The binder covered a largely helical surface of a Rap1a/Tai family immunity protein from Rhizobium, taking in a patch of valines and methionines, its polar borders and a neighboring loop.

Target sequence: MKRWGLALVAAMTASTAQAGFFNGNDLYKNCTQSGSNSFMTGYVSGWVDKWQFDSYHVGEAARQKNKQSAPNADLMVEMVFLGVAIEGDICMPEKATAGQVADVFCKYLKDNPAQRAESGNMLLGKALAASFSCSN

Starting minibinder, 70 residues: MSAESLNRYANSERRRRLHSKQRQAQEIVRQYLEEREAEDPDGEELEALLAELAELLEEIFDDYIEIGKA

Modelled complex:
């Protein structure tokens, strides 16, 4: 058994780059502390707002790029993968509230302590896909 | 932004149709890549898959744009 194999796995689980201001450990503190509800509702609201705008922006940018050059196989394949990555498998109920989404996120963080070192923006996407999948 | 609803942009019915189209597009991509990597790829099949994908992508882009208008 090679030491470098174990070190690589440990580095991957410890995460060396965090693409955001908060990881799941930072955010989970707001789930268990009195008076922190407004922070978490703000966090999830900003995330959902940006997520919905990104869907629109991808569509506009992709349409414009197709007009500038003849579509080709590699570009079309890339557009499918990028669109899926940005959208995720998230179909929010029409009446979902910031409080409800915050509750969903906090339950996910509580249920997945081993994953809390991951970035908060990735974890929220996973939490919403788990609770509001489009496949149901 | 109201605490009562996050979802002024959700447009749930259109978004479900978008995700159905995305799954179709992923399947076309899977078939395209599988045929492209075959030992003797069928060029006519590859062209047919890409034509189908291009048409589907236009529908997907329309849905993205309409979701953003809500």
């Amino acid at each position: 058994m090679k030491r470098w194999g174990l070190a690589l796995v440990a580095a991957m689980t410890a995460s060396t780059a965090q693409a955001g201001f908060f990881n799941g450990n930072d955010l989970y503190k707001n789930c268990t502390q009195s008076g922190s509800n407004s922070f978490m509702t703000g966090y999830v609201s900003g995330w959902v707002d940006k997520w919905q705008f990104d869907s629109y922006h991808v569509g506009e940018a992709a349409r414009q790029k197709n007009k500038q050059s003849a579509p080709n196989a590699d570009l079309m394949v890339e557009m499918v993968f990028l669109g899926v990555a940005i959208e995720g498998d998230i179909c929010m109920p029409e009446k979902a509230t910031a409080g409800q989404v915050a509750d969903v996120f906090c339950k996910y963080l509580k249920d997945n302590p081993a994953q809390r070192a991951e970035s908060g923006n990735m974890l929220l996407g996973k939490a919403l896909a788990a609770s509001f999948s489009c496949s149901n | 932004m109201s605490a009562e609803s996050l979802n002024r942009y959700a447009n749930s019915e259109r978004r479900r149709r978008l995700h159905s189209k995305q799954r179709q597009a992923q399947e076309i991509v899977r078939q395209y890549l599988e045929e492209r990597e075959a030992e003797d790829p069928d060029g006519e099949e590859l062209e047919a898959l890409l034509a189908e994908l291009a048409e589907l992508l236009e529908e997907i882009f329309d849905d993205y744009i309409e979701i953003g208008k809500a």

The binder's first helix set L6 against target V48, A98 and V101. Its second ran from the target loop around M92, past E87, to V84, V80 and V77, and its third returned over target M76 toward R63 and S55. All structures and changes in binding described here were predicted by computation, and none was checked by experiment. Each round edited the template, meaning the best design so far.

## Round 1: E58W

E58W was predicted to be tolerated, with no clear gain. This third-helix glutamate had formed a salt bridge with target R63, whereas tryptophan lay against R63 and N66. The new packing may have offset the lost charge pair. The starting design remained the template.

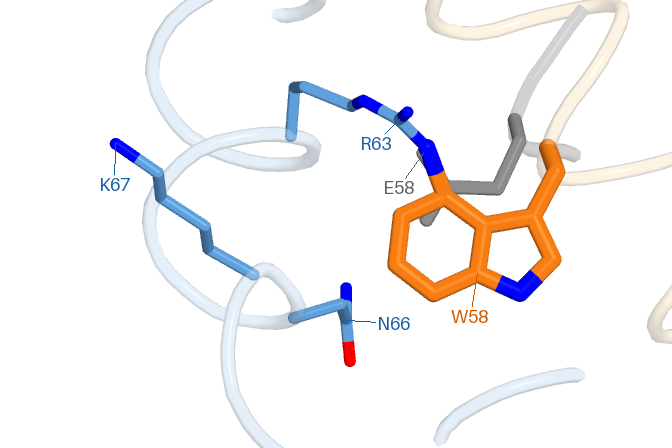
E58W beside target R63, N66 and K67, with the old side chain gray, the new one orange and target residues blue. These views use one predicted model apiece and draw its polar contacts as dashes; the text counts only contacts that most of the models share.

## Round 2: S12I and R15T

Together, S12I and R15T in the second helix were predicted to diminish binding, and were dropped. Isoleucine lost the serine's hydrogen bond to the backbone of target M92. R15 had rested on target W51 and paired with E87, while the shorter threonine reached only C91. Lost polar contacts probably mattered, though neither edit was tested alone.

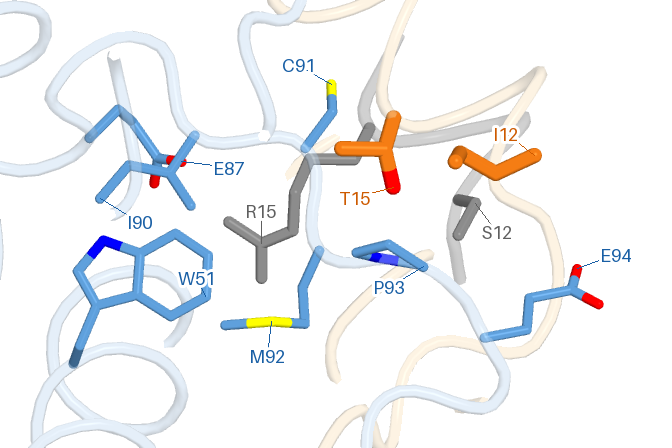
S12I and R15T near target W51, E87, C91, M92 and E94.

## Round 3: F61L

F61L was about level with the template by the score and was not kept. The third-helix phenylalanine had contacted target A62, R63 and M79; leucine touched G59 and R63. A smaller hydrophobic side chain apparently sufficed.

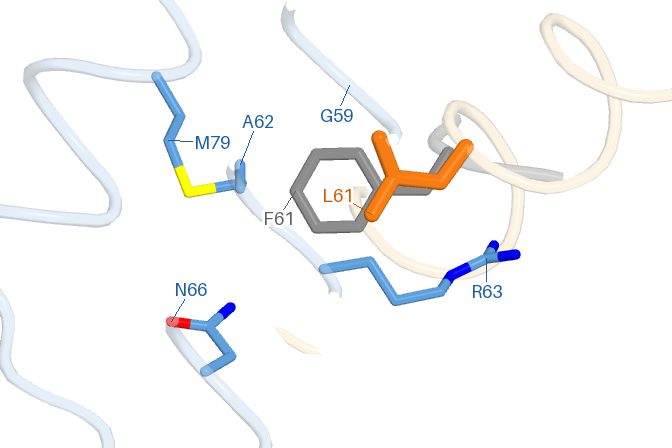
F61L among target G59, A62, R63 and M79.

## Round 4: A25R

A25R was predicted to be severely damaging and was discarded. The alanine, in the second helix, had sat directly against target V80, and the variant could not be placed reliably on the target. A long, charged side chain probably had neither room nor a partner on this nonpolar surface.

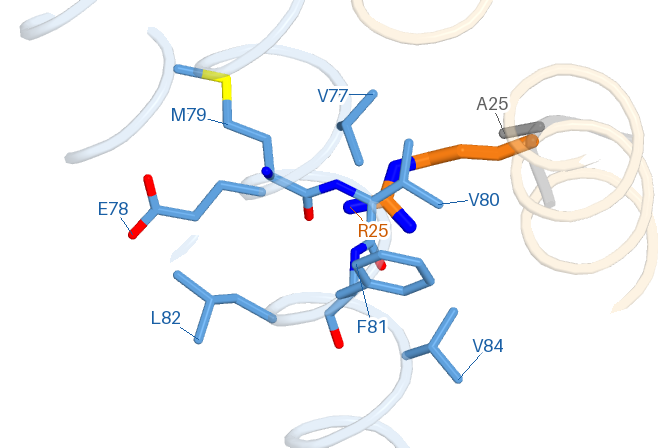
A25R laid onto the earlier design's pose, near target V77, V80, F81 and V84.

## Round 5: F61Y and I65V

The third-helix pair F61Y and I65V left predicted binding about unchanged, so the template stood. Tyrosine kept target A62 and R63 but lost M79, while valine retained the isoleucine's contacts with target G59 and E60 and added R63. These conservative edits covered much the same surface.

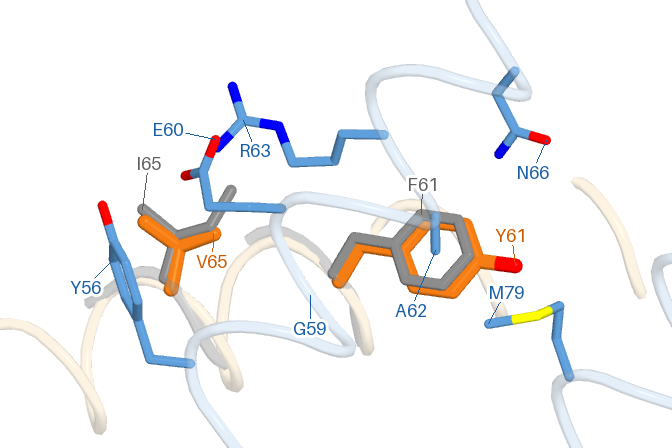
F61Y and I65V with target G59, E60, A62, R63 and M79.

## Round 6: M1H and A25I

Combining M1H with A25I gave a design far inferior by the score, and it was set aside. No dependable binding arrangement emerged. The N-terminal methionine had made no stable target contact, so suspicion fell on position 25. Taken with A25R, this suggested that even hydrophobic bulk was too much opposite target V80, though M1H could not be excluded.

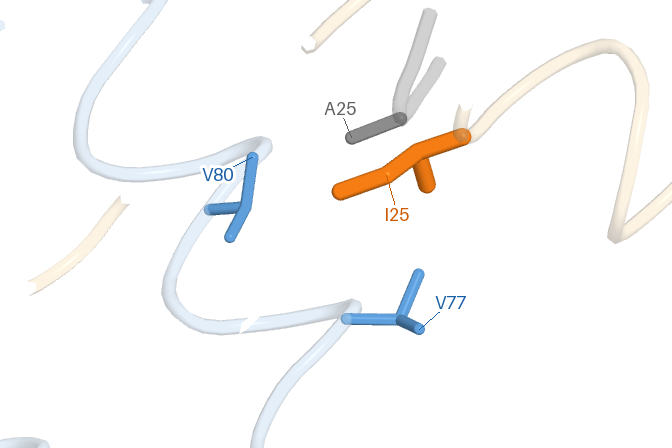
A25I opposite target V77 and V80.

## Round 7: R15K and L57K

R15K with L57K was predicted to diminish binding sharply, leaving the binder's placement uncertain and the template unchanged. Lysine at 15 kept the charge that had paired with target E87, but lacked arginine's flat guanidinium group, which suits a ring like target W51. At 57, in the third helix, a charge replaced a leucine that had touched target M76. Either edit could have been responsible.

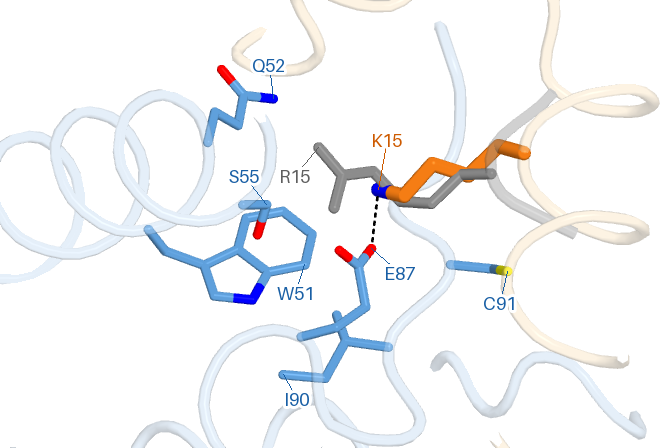
R15K near target W51, Q52 and E87.

## Round 8: Q26W

Q26W was inferior by the score and went no further. The second-helix glutamine had leaned on target V84, and tryptophan contacted F81 instead. An aromatic neighbor would ordinarily suit tryptophan, so the contacts did not readily explain the decline.

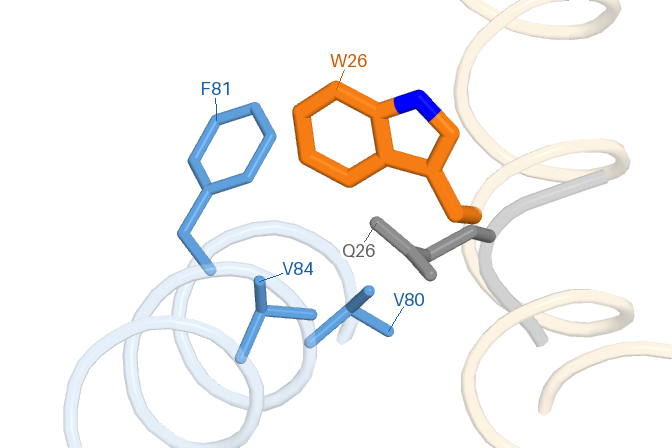
Q26W beside target V80, F81 and V84.

## Round 9: V29A and Y32R

V29A and Y32R were jointly predicted to be very damaging, and neither was retained. In the second helix, V29 had nestled against target V77 and V80, and Y32 had covered target A73. The variant yielded no trustworthy complex. Shrinking one side chain while charging the other plausibly undermined this hydrophobic seam.

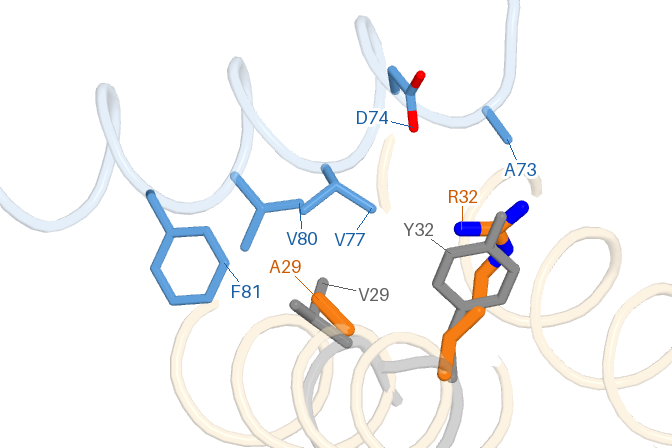
V29A and Y32R facing target A73, D74, V77 and V80.

## Round 10: Y9F

Y9F was predicted to be neutral, and the template kept its tyrosine. Either ring, projecting from the first helix, rested against target Q52, suggesting that the hydroxyl contributed little in this background.

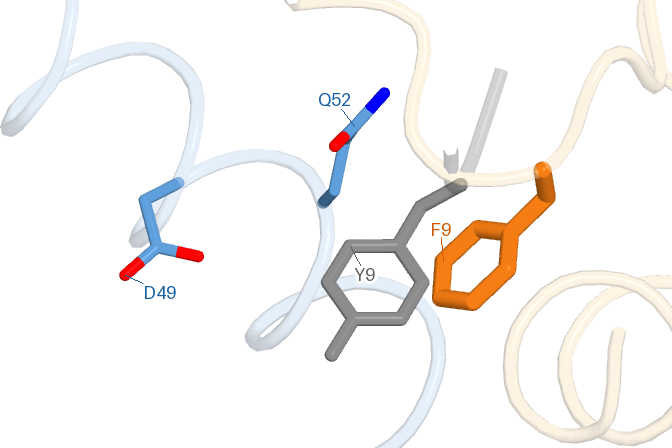
Y9F next to target D49 and Q52.

## Round 11: N7G and R23E

N7G and R23E together were predicted to boost binding, and both entered the template. In the first helix, N7 had touched target M92 and hydrogen-bonded to the P93 backbone; glycine instead made a backbone-to-backbone bond with target A96. Position 23 in the second helix, previously without a lasting contact, now just grazed target S135. Binder R15 also gained a hydrogen bond to target Q52. Glycine may have let the main chain settle against the loop, but its share of the gain was not isolated.

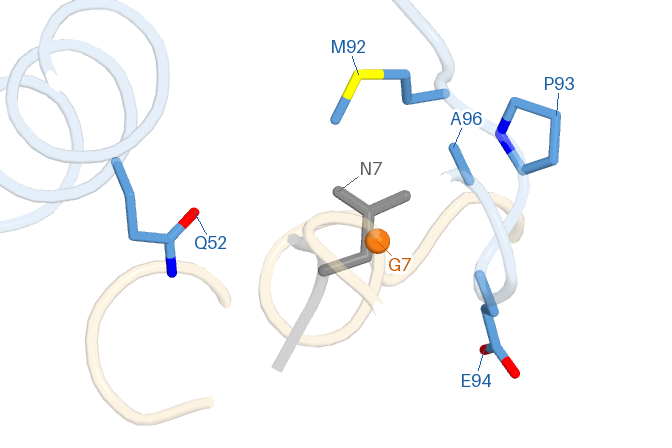
N7G alongside target M92, P93, E94 and A96.

## Round 12: M1T

By the score, M1T made no appreciable difference, and it was not adopted. Neither methionine nor threonine engaged the target consistently from the N-terminal loop.

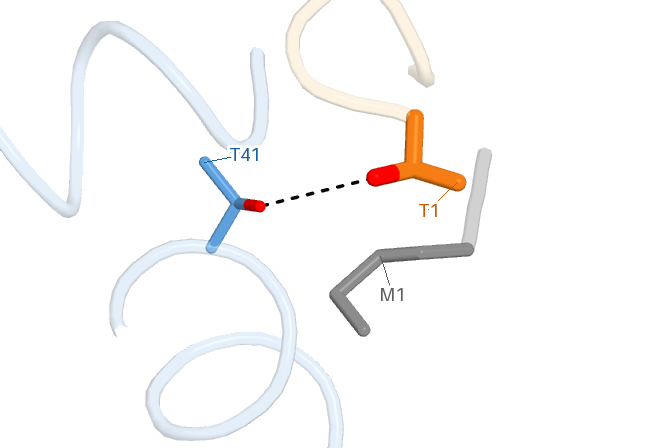
M1T near target T41, with the old binder laid onto the new pose.

## Round 13: Y64Q

Y64Q was predicted to be strongly advantageous and was carried forward. The third-helix tyrosine had spanned target S55, V58, G59, G83 and E87. Glutamine kept G59 and hydrogen-bonded through its backbone to target S55, while binder I65 gained contact with target Y56. Since the residue itself touched less, the benefit may have come from removing a bulky ring and letting the helix seat better.

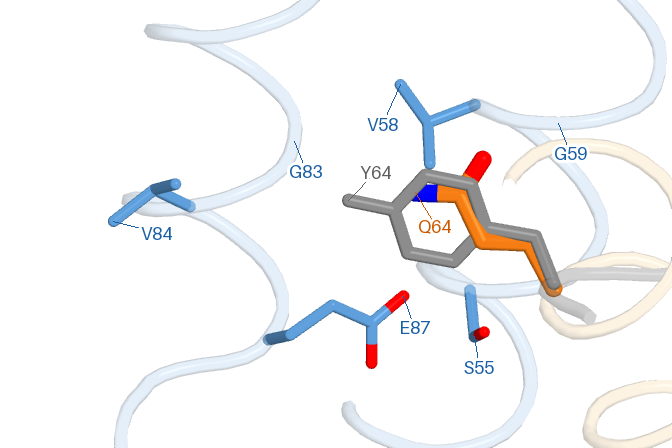
Y64Q among target S55, V58, G59, G83 and E87.

## Round 14: R8E

R8E was superior by the score and joined the template. This first-helix arginine had originally paired with target D49, but by now had no stable partner. Glutamate made a main-chain hydrogen bond with the backbone of target E94, and binder S5 picked up contacts with target E94 and K95. The new carboxylate lay near that of E94, normally an unfavorable arrangement, so a better backbone fit may have outweighed the repulsion.

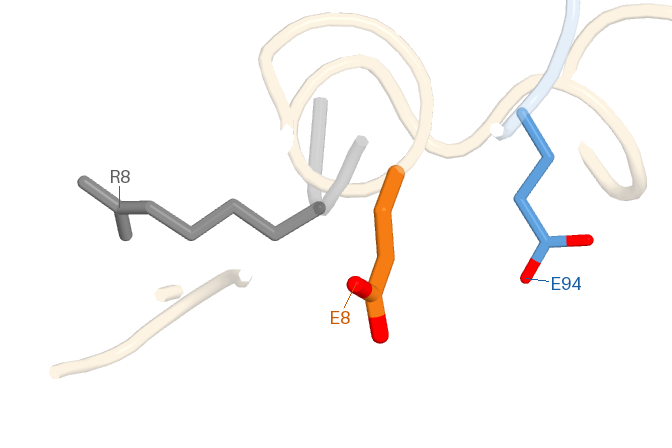
R8E beside target E94.

## Round 15: Q64M and I67V

Q64M and I67V, both in the third helix, were predicted to be tolerated but did not displace the template. Methionine lay against target S55, V58 and G59, giving up a hydrogen bond that glutamine by then made with target E87. Position 67 kept its backbone bond to target Q52. This suggested that the earlier gain at 64 owed more to losing the ring than to glutamine's polarity.

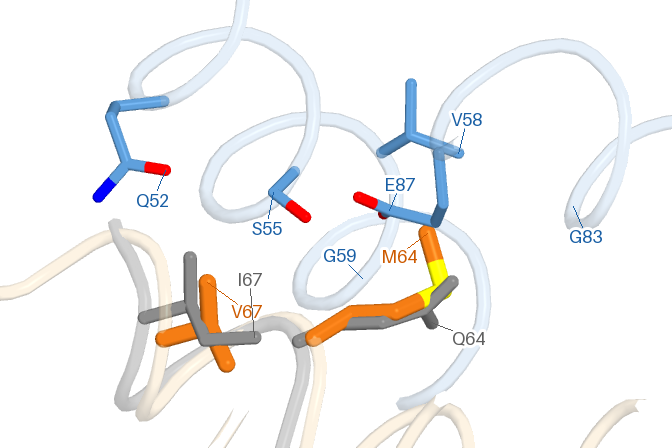
Q64M and I67V with target Q52, S55, V58, G59 and E87.

## Round 16: L53Q

L53Q was predicted to be damaging, so leucine stayed. Glutamine still reached target M76 from the third helix, but binder L50 lost touch with M76, as did binder F61 with target M79. A polar amide was probably a poor partner for methionine and loosened the surrounding packing.

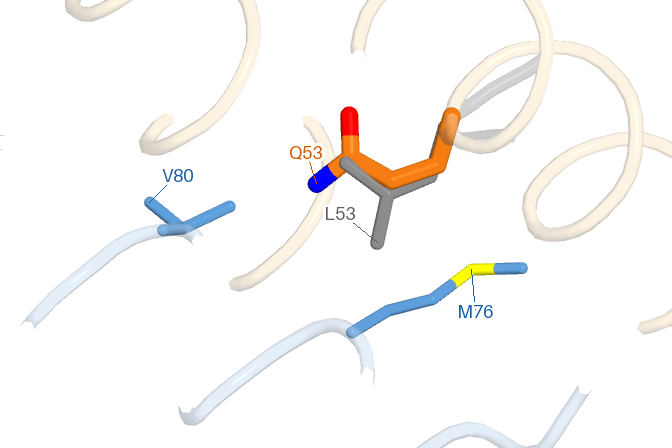
L53Q near target M76 and V80.

## Round 17: Q26E

Predicted binding was essentially the same with Q26E, which was not taken up. Glutamate rested on target V84 as glutamine had. Set beside Q26W, this hinted that shape mattered more here than charge.

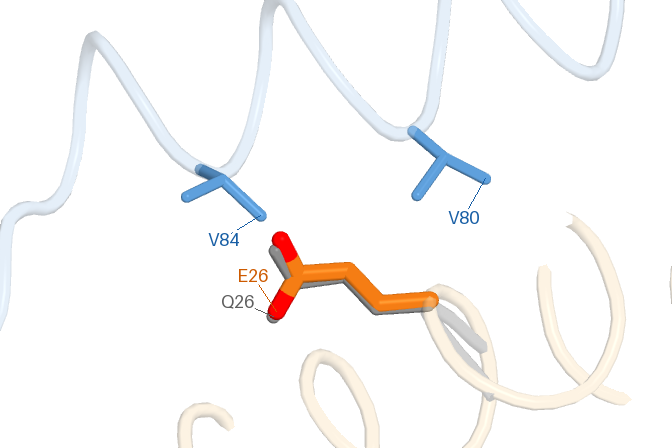
Q26E next to target V80 and V84.

## Round 18: L50F

L50F came out on a par with the template by the score and was left out. The third-helix leucine had contacted target A73 and M76, and phenylalanine extended this to P71 and N72. Covering more of the patch's edge brought no evident benefit.

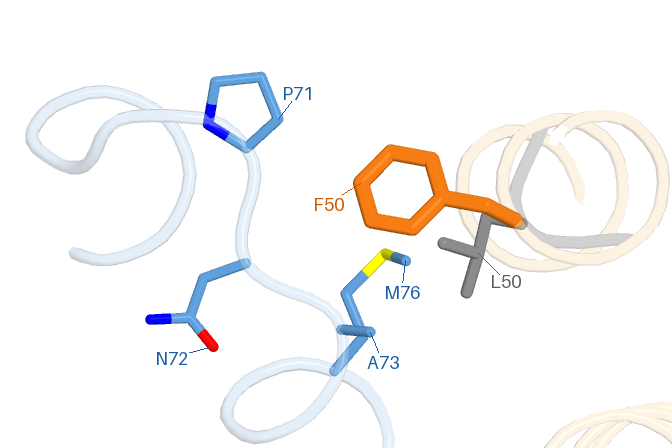
L50F against target P71, N72, A73 and M76.

## The resulting design and what the target favors

The best design carried N7G, R8E, R23E and Y64Q. It was far superior to the start by the score, and its interface was predicted with confidence.

Final sequence: MSAESLGEYANSERRRRLHSKQEQAQEIVRQYLEEREAEDPDGEELEALLAELAELLEEIFDDQIEIGKA

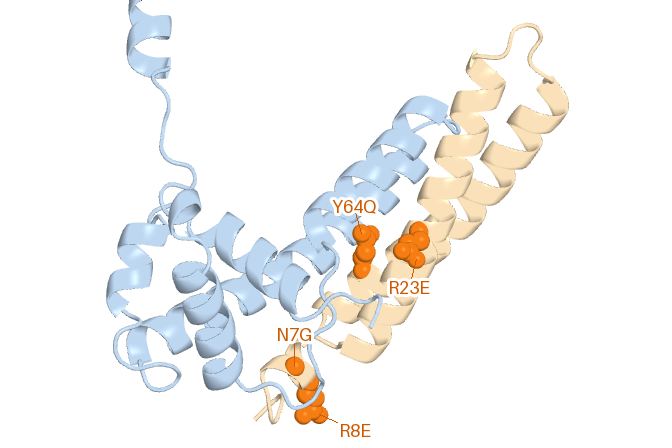
The whole final complex, with the target pale blue, the binder pale orange and side chains that differ from the start as orange spheres.

The predictions favored a close, nonpolar fit over the target helix from A73 to V84. On the binder, that meant a small alanine at 25 and a hydrophobic leucine at 53, and probably V29, Y32 and L57, which were edited only in pairs. Bulk at 25, or added polarity and charge along this seam, was disfavored. At neighboring position 26, glutamine or glutamate was preferred to tryptophan.

Around target W51, E87 and M92, the predictions favored keeping the binder's small hydrogen-bonding S12 and long, cationic R15, again on the evidence of paired edits. Along target E94 to A96, they favored designs with backbone hydrogen bonds from binder G7 and E8, though G7 arrived together with E23. Binder L6 and H19 also lay in the interface, but went untested.

At binder position 64, the predictions preferred a flexible glutamine to tyrosine, and methionine appeared to serve as well. Positions 50, 58, 61 and 65 accepted the substitutions tried without improving. Larger rings bought no predicted affinity at 26, 50 or 58, so the binder this target appeared to favor was one whose side chains fitted the available space and let its helices lie close.